Target, a histidine kinase from an unclassified Mesorhizobium: MFNLWERTAADALMLADTIRDLASMPIESEDDAESIGRALQNAAAAVSAKGATLIRLIDHPAMKRSVVPFGRRGVGEIS
Starting binder, a nanobody numbered sequentially along the chain: DVQLQASGGGSVQAGGSLRLSCVASQNLSSQALMGWYRQVPGSQRERVALILRDKTNYAGSVEGRFTISRDNAKNSIYLQMNNLKPEDSAVYYCRAFDNGIYWGQGTQVTVSS

A model of the two together, with the target as the first chain:
Amino acid sequence: MFNLWERTAADALMLADTIRDLASMPIESEDDAESIGRALQNAAAAVSAKGATLIRLIDHPAMKRSVVPFGRRGVGEIS
Amino acid sequence: DVQLQASGGGSVQAGGSLRLSCVASQNLSSQALMGWYRQVPGSQRERVALILRDKTNYAGSVEGRFTISRDNAKNSIYLQMNNLKPEDSAVYYCRAFDNGIYWGQGTQVTVSS
Repeated sequence: MFNLWERTAADALMLADTIRDLASMPIESEDDAESIGRALQNAAAAVSAKGATLIRLIDHPAMKRSVVPFGRRGVGEIS
Repeated sequence: DVQLQASGGGSVQAGGSLRLSCVASQNLSSQALMGWYRQVPGSQRERVALILRDKTNYAGSVEGRFTISRDNAKNSIYLQMNNLKPEDSAVYYCRAFDNGIYWGQGTQVTVSS
């Protein structure tokens, strides 16, 4: 299965598609503007949360694999 | 937290119809964005239809054949799928944005030629 980064990025992509589709809906009234505007705000907050998740995953233990393969010692890799 | 339950999938011959339902466990705001997505094994999930109050948006491949609708009294959305084609076969998911992102369980739609 996809790792946590790939899942988070896929969710962000689906949200980006949703934002594009929301922006394409016709605005024919003040009610439309309010509804679409609030939906866009909610989608942007969800995207921001996905971005924060990607950043936090940098230090997640599942993402920190051995950086010194068998037979290679002393090679500094940022974990 | 909002829980979504999707149902109505099944097997049908090409040209046939199915109606999917998605029921929310709590009242959703009239500002909630609801929608249907689908996924074929080995592919990314794709948007099928969105509804925001009385406004709708459809993927080009389903426009004119599928209709999304909302019944606020029943906290439900529906997807009427007409003139089904084998390429419509997928697992269908409902999704809501209402102070959070919520997904329903998938329901399988299989269209035989």

The structures and the binding verdicts below are all computed by structure prediction; none has been measured.

## Trial 1: L52N/K55M

I'm worried L52N/K55M might wreck binding. Should I be?

Prediction: Yes, binding is predicted to worsen, and the starting design remains the incumbent, the best design so far.

Both positions are in the binder's CDR2. In the incumbent, L52 rests against the target's S35, I36 and A39, while K55 forms salt bridges with the target's E28 and D32. For the variant, neither N52 nor M55 is placed with confidence, so there are no new contacts to read. A likely reason is that methionine cannot replace lysine's positive charge beside two acids. Asparagine also gives up leucine's greasy surface, and the pair does not show which edit matters more.

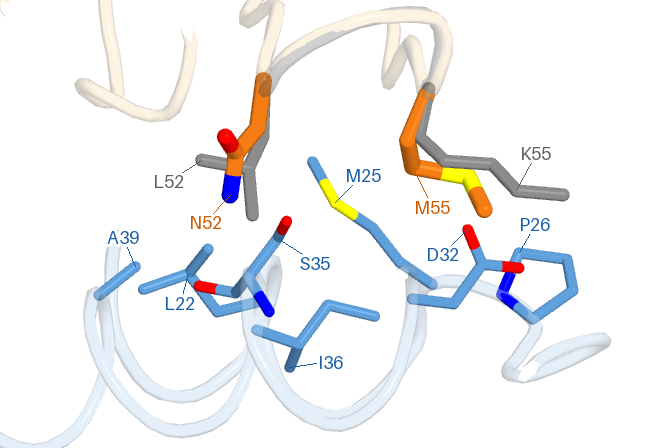
Close-up of L52N and K55M laid onto the earlier design's pose, with old side chains gray, new ones orange, and target residues L22, M25, P26, D32, S35, I36 and A39 blue. Dashes in these pictures mark polar contacts in a single prediction; the description keeps to bonds found in a majority of the models.

## Trial 2: Q31D/I101V

If Q31D/I101V went into the binder, would the complex with the target be more or less stable?

Prediction: About equally stable, so the incumbent stays.

Q31, in CDR1, hydrogen-bonds to the target's S35 and lies against its R38. D31 only grazes S35. In CDR3, I101 touches the target's L15, and V101 reaches both L15 and M14. Elsewhere, the binder's L52 and R53 lose contacts with S35, and its N57 loses one with D21. The valine swap probably costs little because it is still an apolar side chain against apolar residues. Q31D may be harmless too, though a pair cannot prove that.

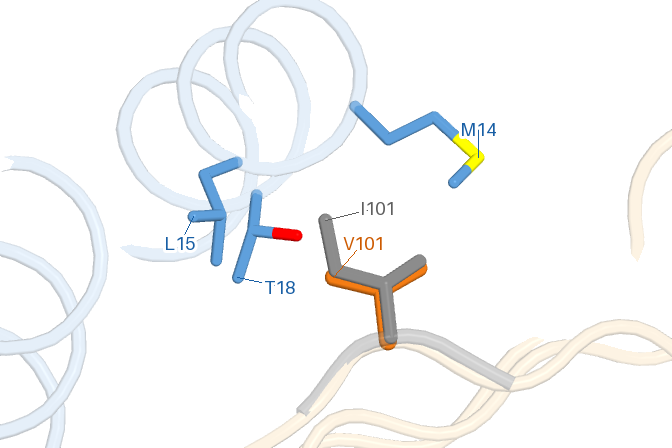
Close-up of I101V, with the old binder laid onto the new pose and target residues M14, L15 and T18 drawn.

## Trial 3: L52Y/N57V

Is L52Y/N57V likely to strengthen binding?

Prediction: No, probably neutral. The incumbent is unchanged.

Both edits are in CDR2. Y52 spreads over the target's L22, M25, S35 and I36, and its side chain hydrogen-bonds to the backbone of S35. L52 had touched S35, I36 and A39. V57 keeps N57's contact with the target's M25 but drops the one with D21. Around them, the binder's Q31 loses its hydrogen bond to S35, while its Y37 trades M14 for a hydrogen bond to D21. Tyrosine's extra contacts may simply be offset by these losses.

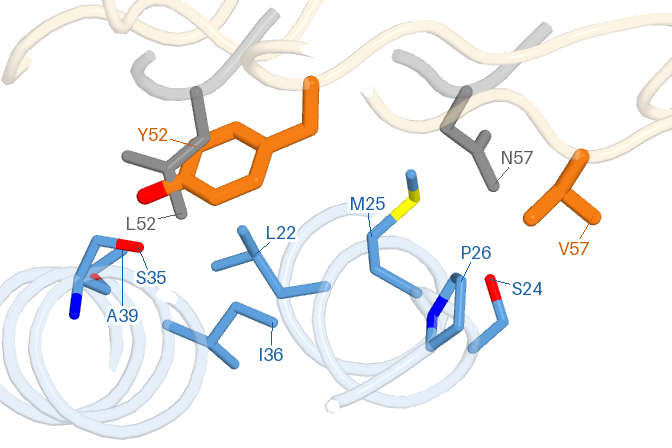
Close-up of L52Y and N57V with target residues L22, S24, M25, P26, S35, I36 and A39.

## Trial 4: Q31D/L52I

Can the Q31D/L52I variant out-bind the incumbent?

Prediction: No, it ties, and the incumbent holds.

In CDR1, D31 sits against the target's S35 but no longer has Q31's hydrogen bond to S35 or its contact with R38. In CDR2, I52 keeps L52's contacts with S35 and I36 and swaps A39 for M25. The whole pose also shifts: the binder's R95 gains a hydrogen bond to the backbone of the target's M14, while its R53 loses one to S35. Isoleucine is about as large and as greasy as leucine, which probably explains why position 52 accepts it.

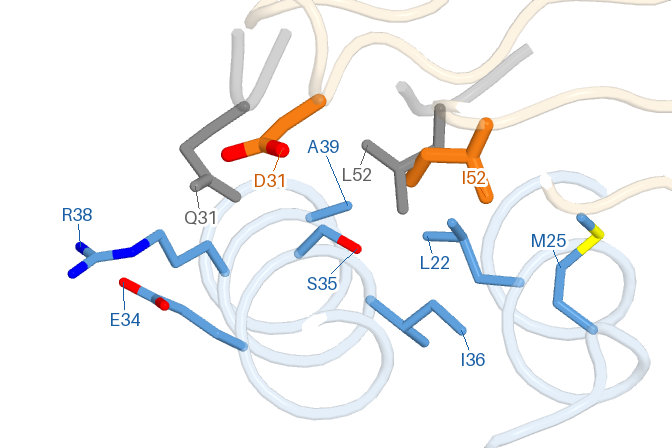
Close-up of Q31D and L52I with target residues L22, M25, E34, S35, I36, R38 and A39.

## Trial 5: L52H/D54E

I'm worried L52H/D54E might wreck binding. Should I be?

Prediction: No, it seems to leave binding alone. The incumbent stays.

Both edits fall in CDR2. H52 touches the target's M25, S35 and I36, much as the other side chains tried here have done. D54 sits near the target's D32, an awkward pairing of two negative charges, and E54 repeats it. Since glutamate carries the same charge as aspartate, that edit probably cannot relieve the clash of charges. Nearby, the binder's K55 gains contact with P26, while its N57 loses contact with D21.

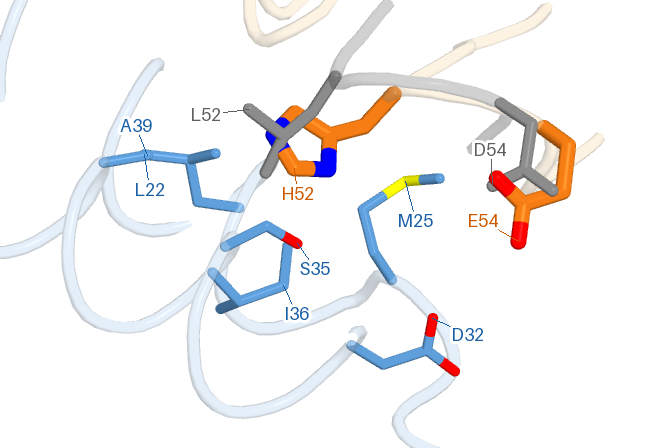
Close-up of L52H and D54E with target residues L22, M25, D32, S35, I36 and A39.

## Trial 6: D54S/R95K

If D54S/R95K went into the binder, would the complex with the target be more or less stable?

Prediction: More stable. The variant becomes the new incumbent, so S54 and K95 are carried forward.

In CDR2, S54 removes the negative charge that sat near the target's D32 and leaves only a slight contact with D31. In CDR3, R95 had brushed against the target's M14 and L15, whereas K95 hydrogen-bonds to T18. The binder's R53 also gains a salt bridge with the target's E34, and its Y37 gives up M14 for a hydrogen bond to D21. Less repulsion from the target's acids is a plausible part of the gain, but the two edits came together and the credit cannot be divided.

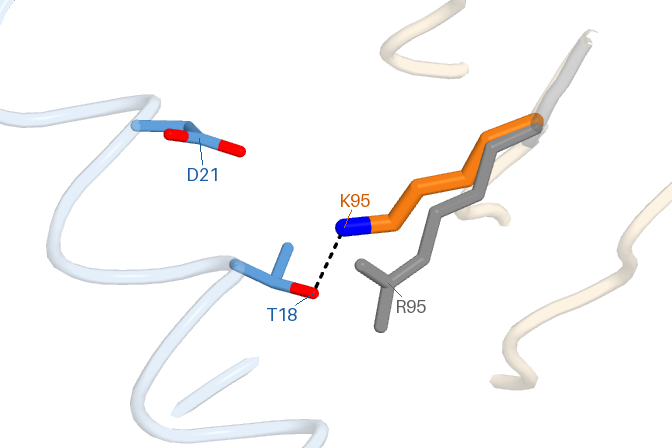
Close-up of R95K, with the old binder laid onto the new pose and target residues T18 and D21 drawn.

## Trial 7: K55R

Is K55R likely to strengthen binding?

Prediction: Yes, likely. R55 joins the incumbent.

K55, in CDR2, already has salt bridges with the target's E28 and D32, contacts with M25, P26 and D32, and a hydrogen bond to the backbone of P26. R55 keeps both salt bridges and all those contacts, and adds one with E28, though the hydrogen bond goes. Arginine keeps the positive charge on a larger side chain, which probably suits this acidic spot. This edit was made alone, so the predicted gain belongs to it.

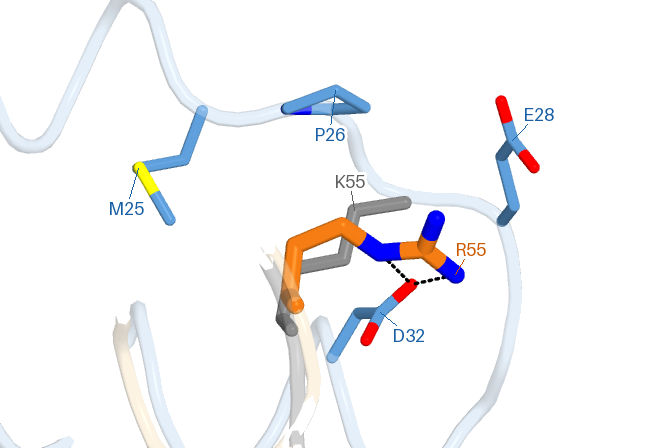
Close-up of K55R with target residues M25, P26, E28 and D32.

## Trial 8: Q31S/L52V

Can the Q31S/L52V variant out-bind the incumbent?

Prediction: Yes, it can. S31 and V52 are carried forward.

In CDR1, Q31 touches the target's S35 and hydrogen-bonds to its backbone. S31 keeps the contact and loses the bond. In CDR2, V52 holds on to L52's contacts with S35 and I36 and adds M25, which the binder's N57 now touches as well. The changes in contact are small, and they don't clearly explain the gain. Smaller side chains may fit more comfortably here, but neither edit was tested alone.

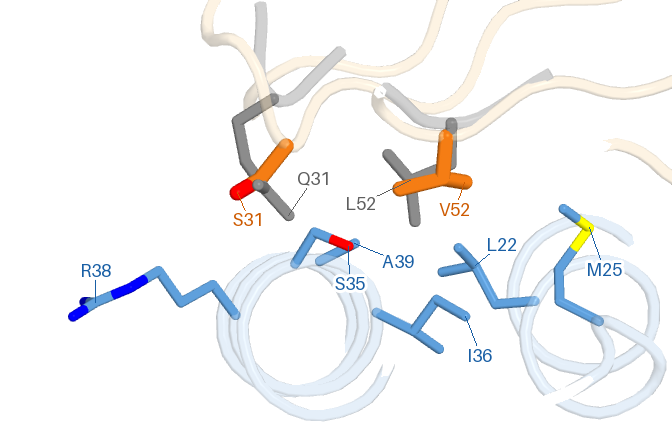
Close-up of Q31S and L52V with target residues L22, M25, S35, I36, R38 and A39.

## Trial 9: S30Y

I'm worried S30Y might wreck binding. Should I be?

Prediction: Yes, binding is predicted to worsen, and by a large margin. The incumbent stays.

S30 is in CDR1 and has no lasting contact with the target; neither does Y30. The losses appear elsewhere on the binder: V52 leaves the target's I36, R53 loses its salt bridge with E34, and N57 loses a hydrogen bond to S24. These don't fully explain so large a drop. Perhaps the much bulkier tyrosine disturbs the binder's own loops.

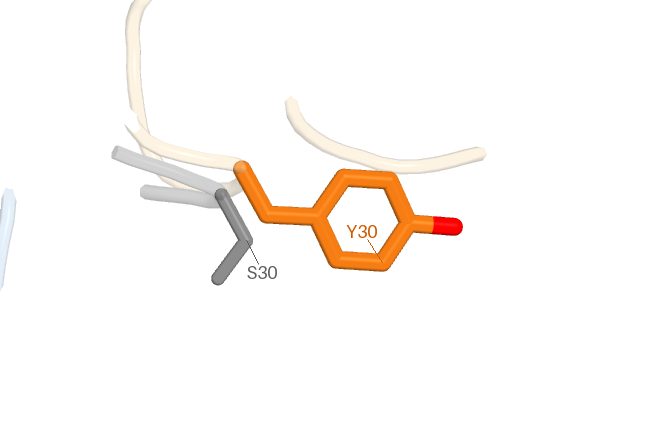
Close-up of S30Y, where no target residue is close enough to be drawn.

## Trial 10: N99G

If N99G went into the binder, would the complex with the target be more or less stable?

Prediction: About equally stable, and the incumbent is kept.

N99, in CDR3, has only faint contact with the target's N42 and A46. G99 keeps a trace of the one with A46. With so little at stake, removing the side chain probably costs little.

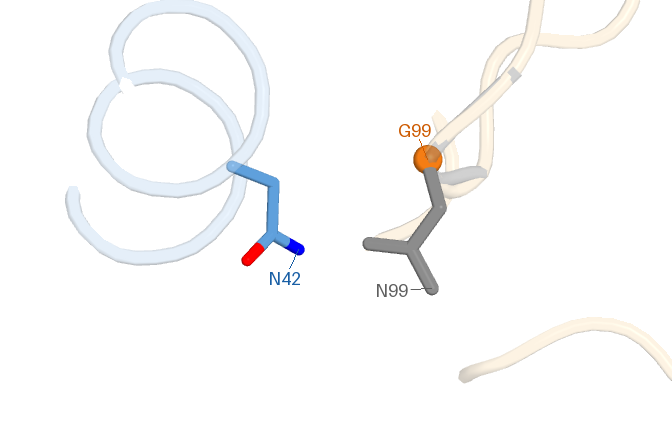
Close-up of N99G with target residue N42.

## Trial 11: S30Y/N99G

Is S30Y/N99G likely to strengthen binding?

Prediction: No, it probably weakens it, and severely. The incumbent stands.

Neither Y30 in CDR1 nor G99 in CDR3 has a steady contact with the target. The binder's R53 loses its salt bridges with the target's D31 and E34. N99G alone was predicted neutral and S30Y alone far worse, so the tyrosine is the likelier cause, even though it touches nothing on the target.

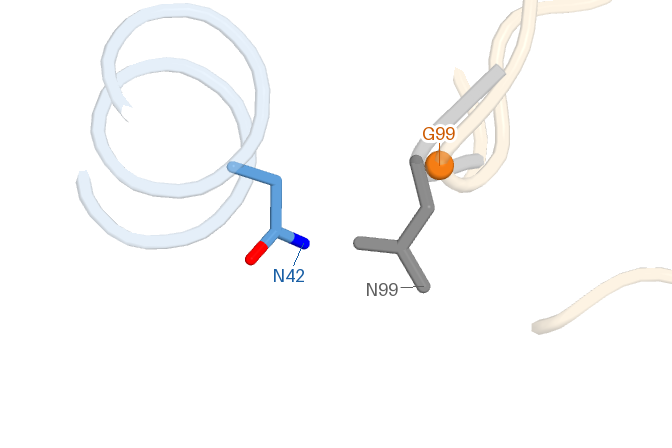
Close-up of N99G in the S30Y/N99G variant, with target residue N42.

## Trial 12: R53G/G100A

Can the R53G/G100A variant out-bind the incumbent?

Prediction: No, it ties. The incumbent remains.

R53, in CDR2, has salt bridges with the target's D31 and E34 and also touches S35. G53 keeps only a slight contact with S35. In CDR3, position 100 has no steady target contact before or after. Losing two salt bridges without a predicted penalty is surprising, and the contacts don't explain it. R53 may contribute less than it appears to, unless G100A is making up the difference.

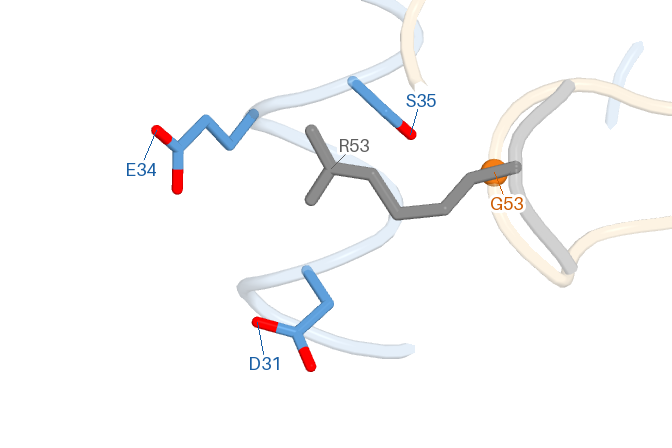
Close-up of R53G with target residues D31, E34 and S35.

## Trial 13: L50I

I'm worried L50I might wreck binding. Should I be?

Prediction: No, it seems to leave binding alone. The incumbent does not change.

L50, in CDR2, lies against the target's D21 and M25, and I50 does the same. The binder's N57 loses its contact with M25. Leucine and isoleucine are similar in size and greasiness, which probably accounts for the tie.

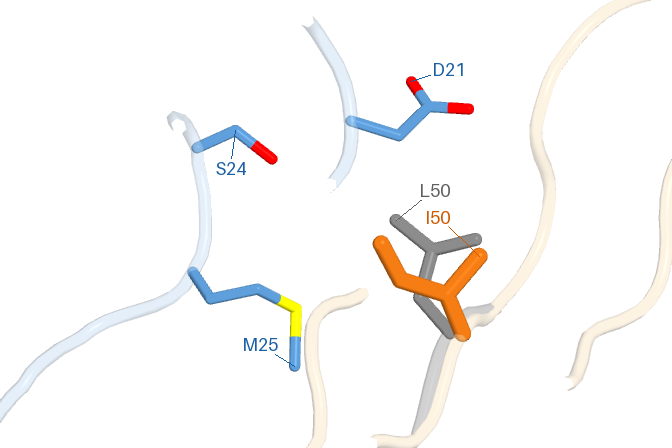
Close-up of L50I with target residues D21, S24 and M25.

## Trial 14: S30Y/G100A

If S30Y/G100A went into the binder, would the complex with the target be more or less stable?

Prediction: Less stable, by a wide margin. The incumbent holds.

Y30, in CDR1, again finds no steady target contact, and A100, in CDR3, just reaches the target's G76. The binder's K95 gains a salt bridge with D21, but R53 loses its salt bridge with E34 and N57 loses its hydrogen bond to S24. Every variant carrying Y30 so far is predicted far worse, which makes it the likelier culprit here.

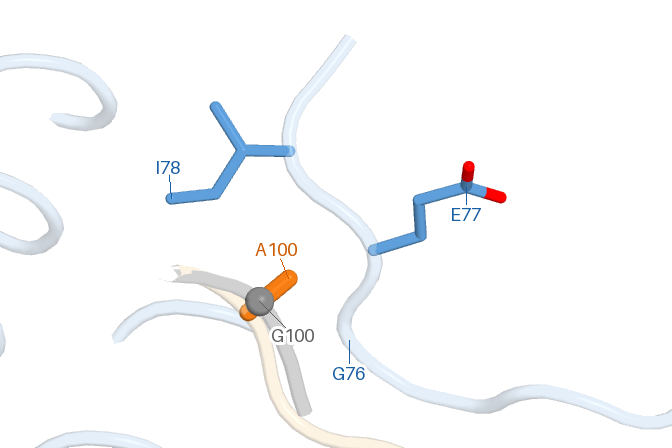
Close-up of G100A with target residues G76, E77 and I78.

## Trial 15: F97E

Is F97E likely to strengthen binding?

Prediction: No, it probably weakens it, and by a lot. The incumbent stays.

F97, in CDR3, nestles among the target's L15, T18, N42 and A43. E97 cannot be placed with confidence. The likely reason is that a charged side chain is a poor substitute for a greasy aromatic ring at a largely uncharged site. With only one edit, the predicted loss can be assigned to it.

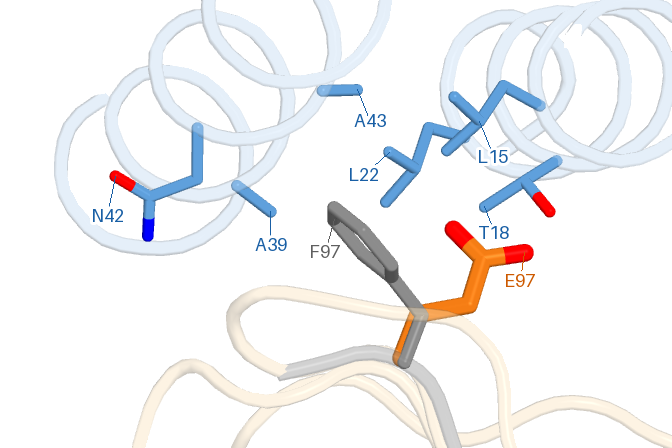
Close-up of F97E laid onto the earlier design's pose, with target residues L15, T18, L22, A39, N42 and A43.

## Trial 16: I51P/S54D

Can the I51P/S54D variant out-bind the incumbent?

Prediction: No, it falls well short, and the incumbent is kept.

Both edits are in CDR2. I51 has only a light contact with the target's M25, and S54 a light one with D31; P51 and D54 have neither. The pose shifts, and the binder's S31, L33 and L50 lose contact with the target's S35, L22 and D21 respectively. Proline's rigidity may distort the loop, and D54 restores a negative charge near the target's acids. The pair does not show how much each contributes.

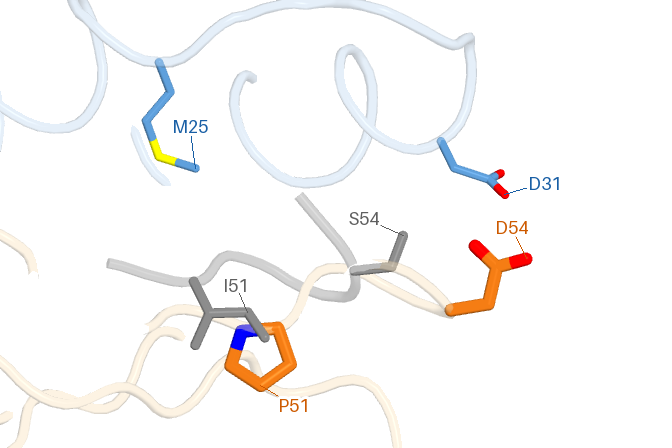
Close-up of I51P and S54D with target residues M25 and D31.

## Trial 17: L33Y/R53T

I'm worried L33Y/R53T might wreck binding. Should I be?

Prediction: Yes, binding is predicted to worsen greatly. The incumbent stays in place.

L33, in CDR1, rests on the target's L22, and R53, in CDR2, bridges to D31 and E34. Neither Y33 nor T53 is placed with confidence. Since R53G was tolerated alongside G100A, the bulkier, more polar tyrosine at 33 is the prime suspect, but nothing here isolates it.

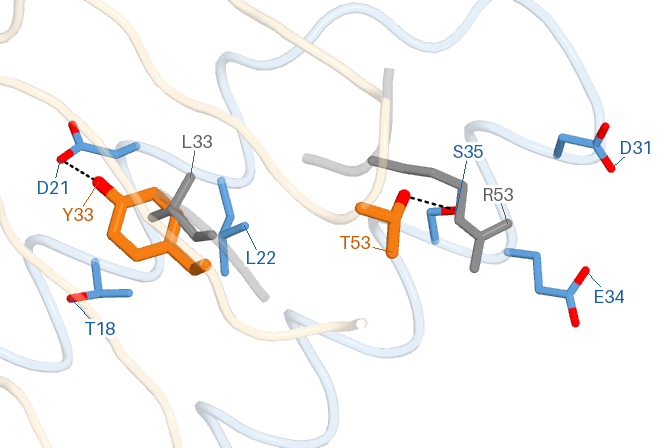
Close-up of L33Y and R53T with target residues T18, D21, L22, D31, E34 and S35.

## The overall best

The best design is the variant from trial 8, which carries Q31S, L52V, D54S, K55R and R95K. It is predicted to bind far better than the start, with moderate confidence in its interface.

Final binder: DVQLQASGGGSVQAGGSLRLSCVASQNLSSSALMGWYRQVPGSQRERVALIVRSRTNYAGSVEGRFTISRDNAKNSIYLQMNNLKPEDSAVYYCKAFDNGIYWGQGTQVTVSS

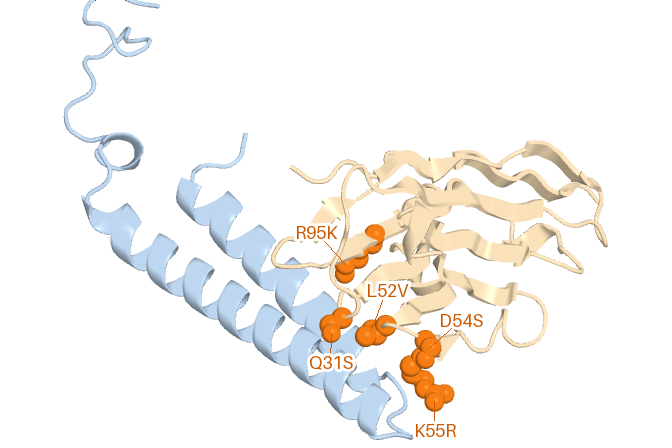
The whole final complex, with the target pale blue, the binder pale orange, and the side chains that differ from the start shown as orange spheres.

## What this target wants from a binder

The predictions favor a binder that brings positive charge to the target's acidic stretch and greasy side chains to its apolar helix surface. Position 55 is the clearest charged site: arginine beats lysine beside E28 and D32, and the one variant without a charge there fared worse, though L52N came with it. Position 97 calls for an aromatic such as phenylalanine against L15 and A43, and glutamate there is predicted to be very costly.

Positions 50 and 101 appear content with similar apolar side chains. Position 52 is forgiving: tyrosine, isoleucine and histidine all tie, and valine features in a winning pair. At 54, small, uncharged serine looks preferable to an acid near D31 and D32, and lysine at 95 can reach T18, but those two edits arrived together. Serine at 31 also won only in company. R53 makes salt bridges, yet glycine there was tolerated in a pair, so its worth is uncertain.

The main thing to avoid is tyrosine at 30, which is predicted to be far worse each time despite touching nothing on the target. It is also prudent to leave L33 and I51 alone, since both variants that changed them fell far behind, although each carried a second edit.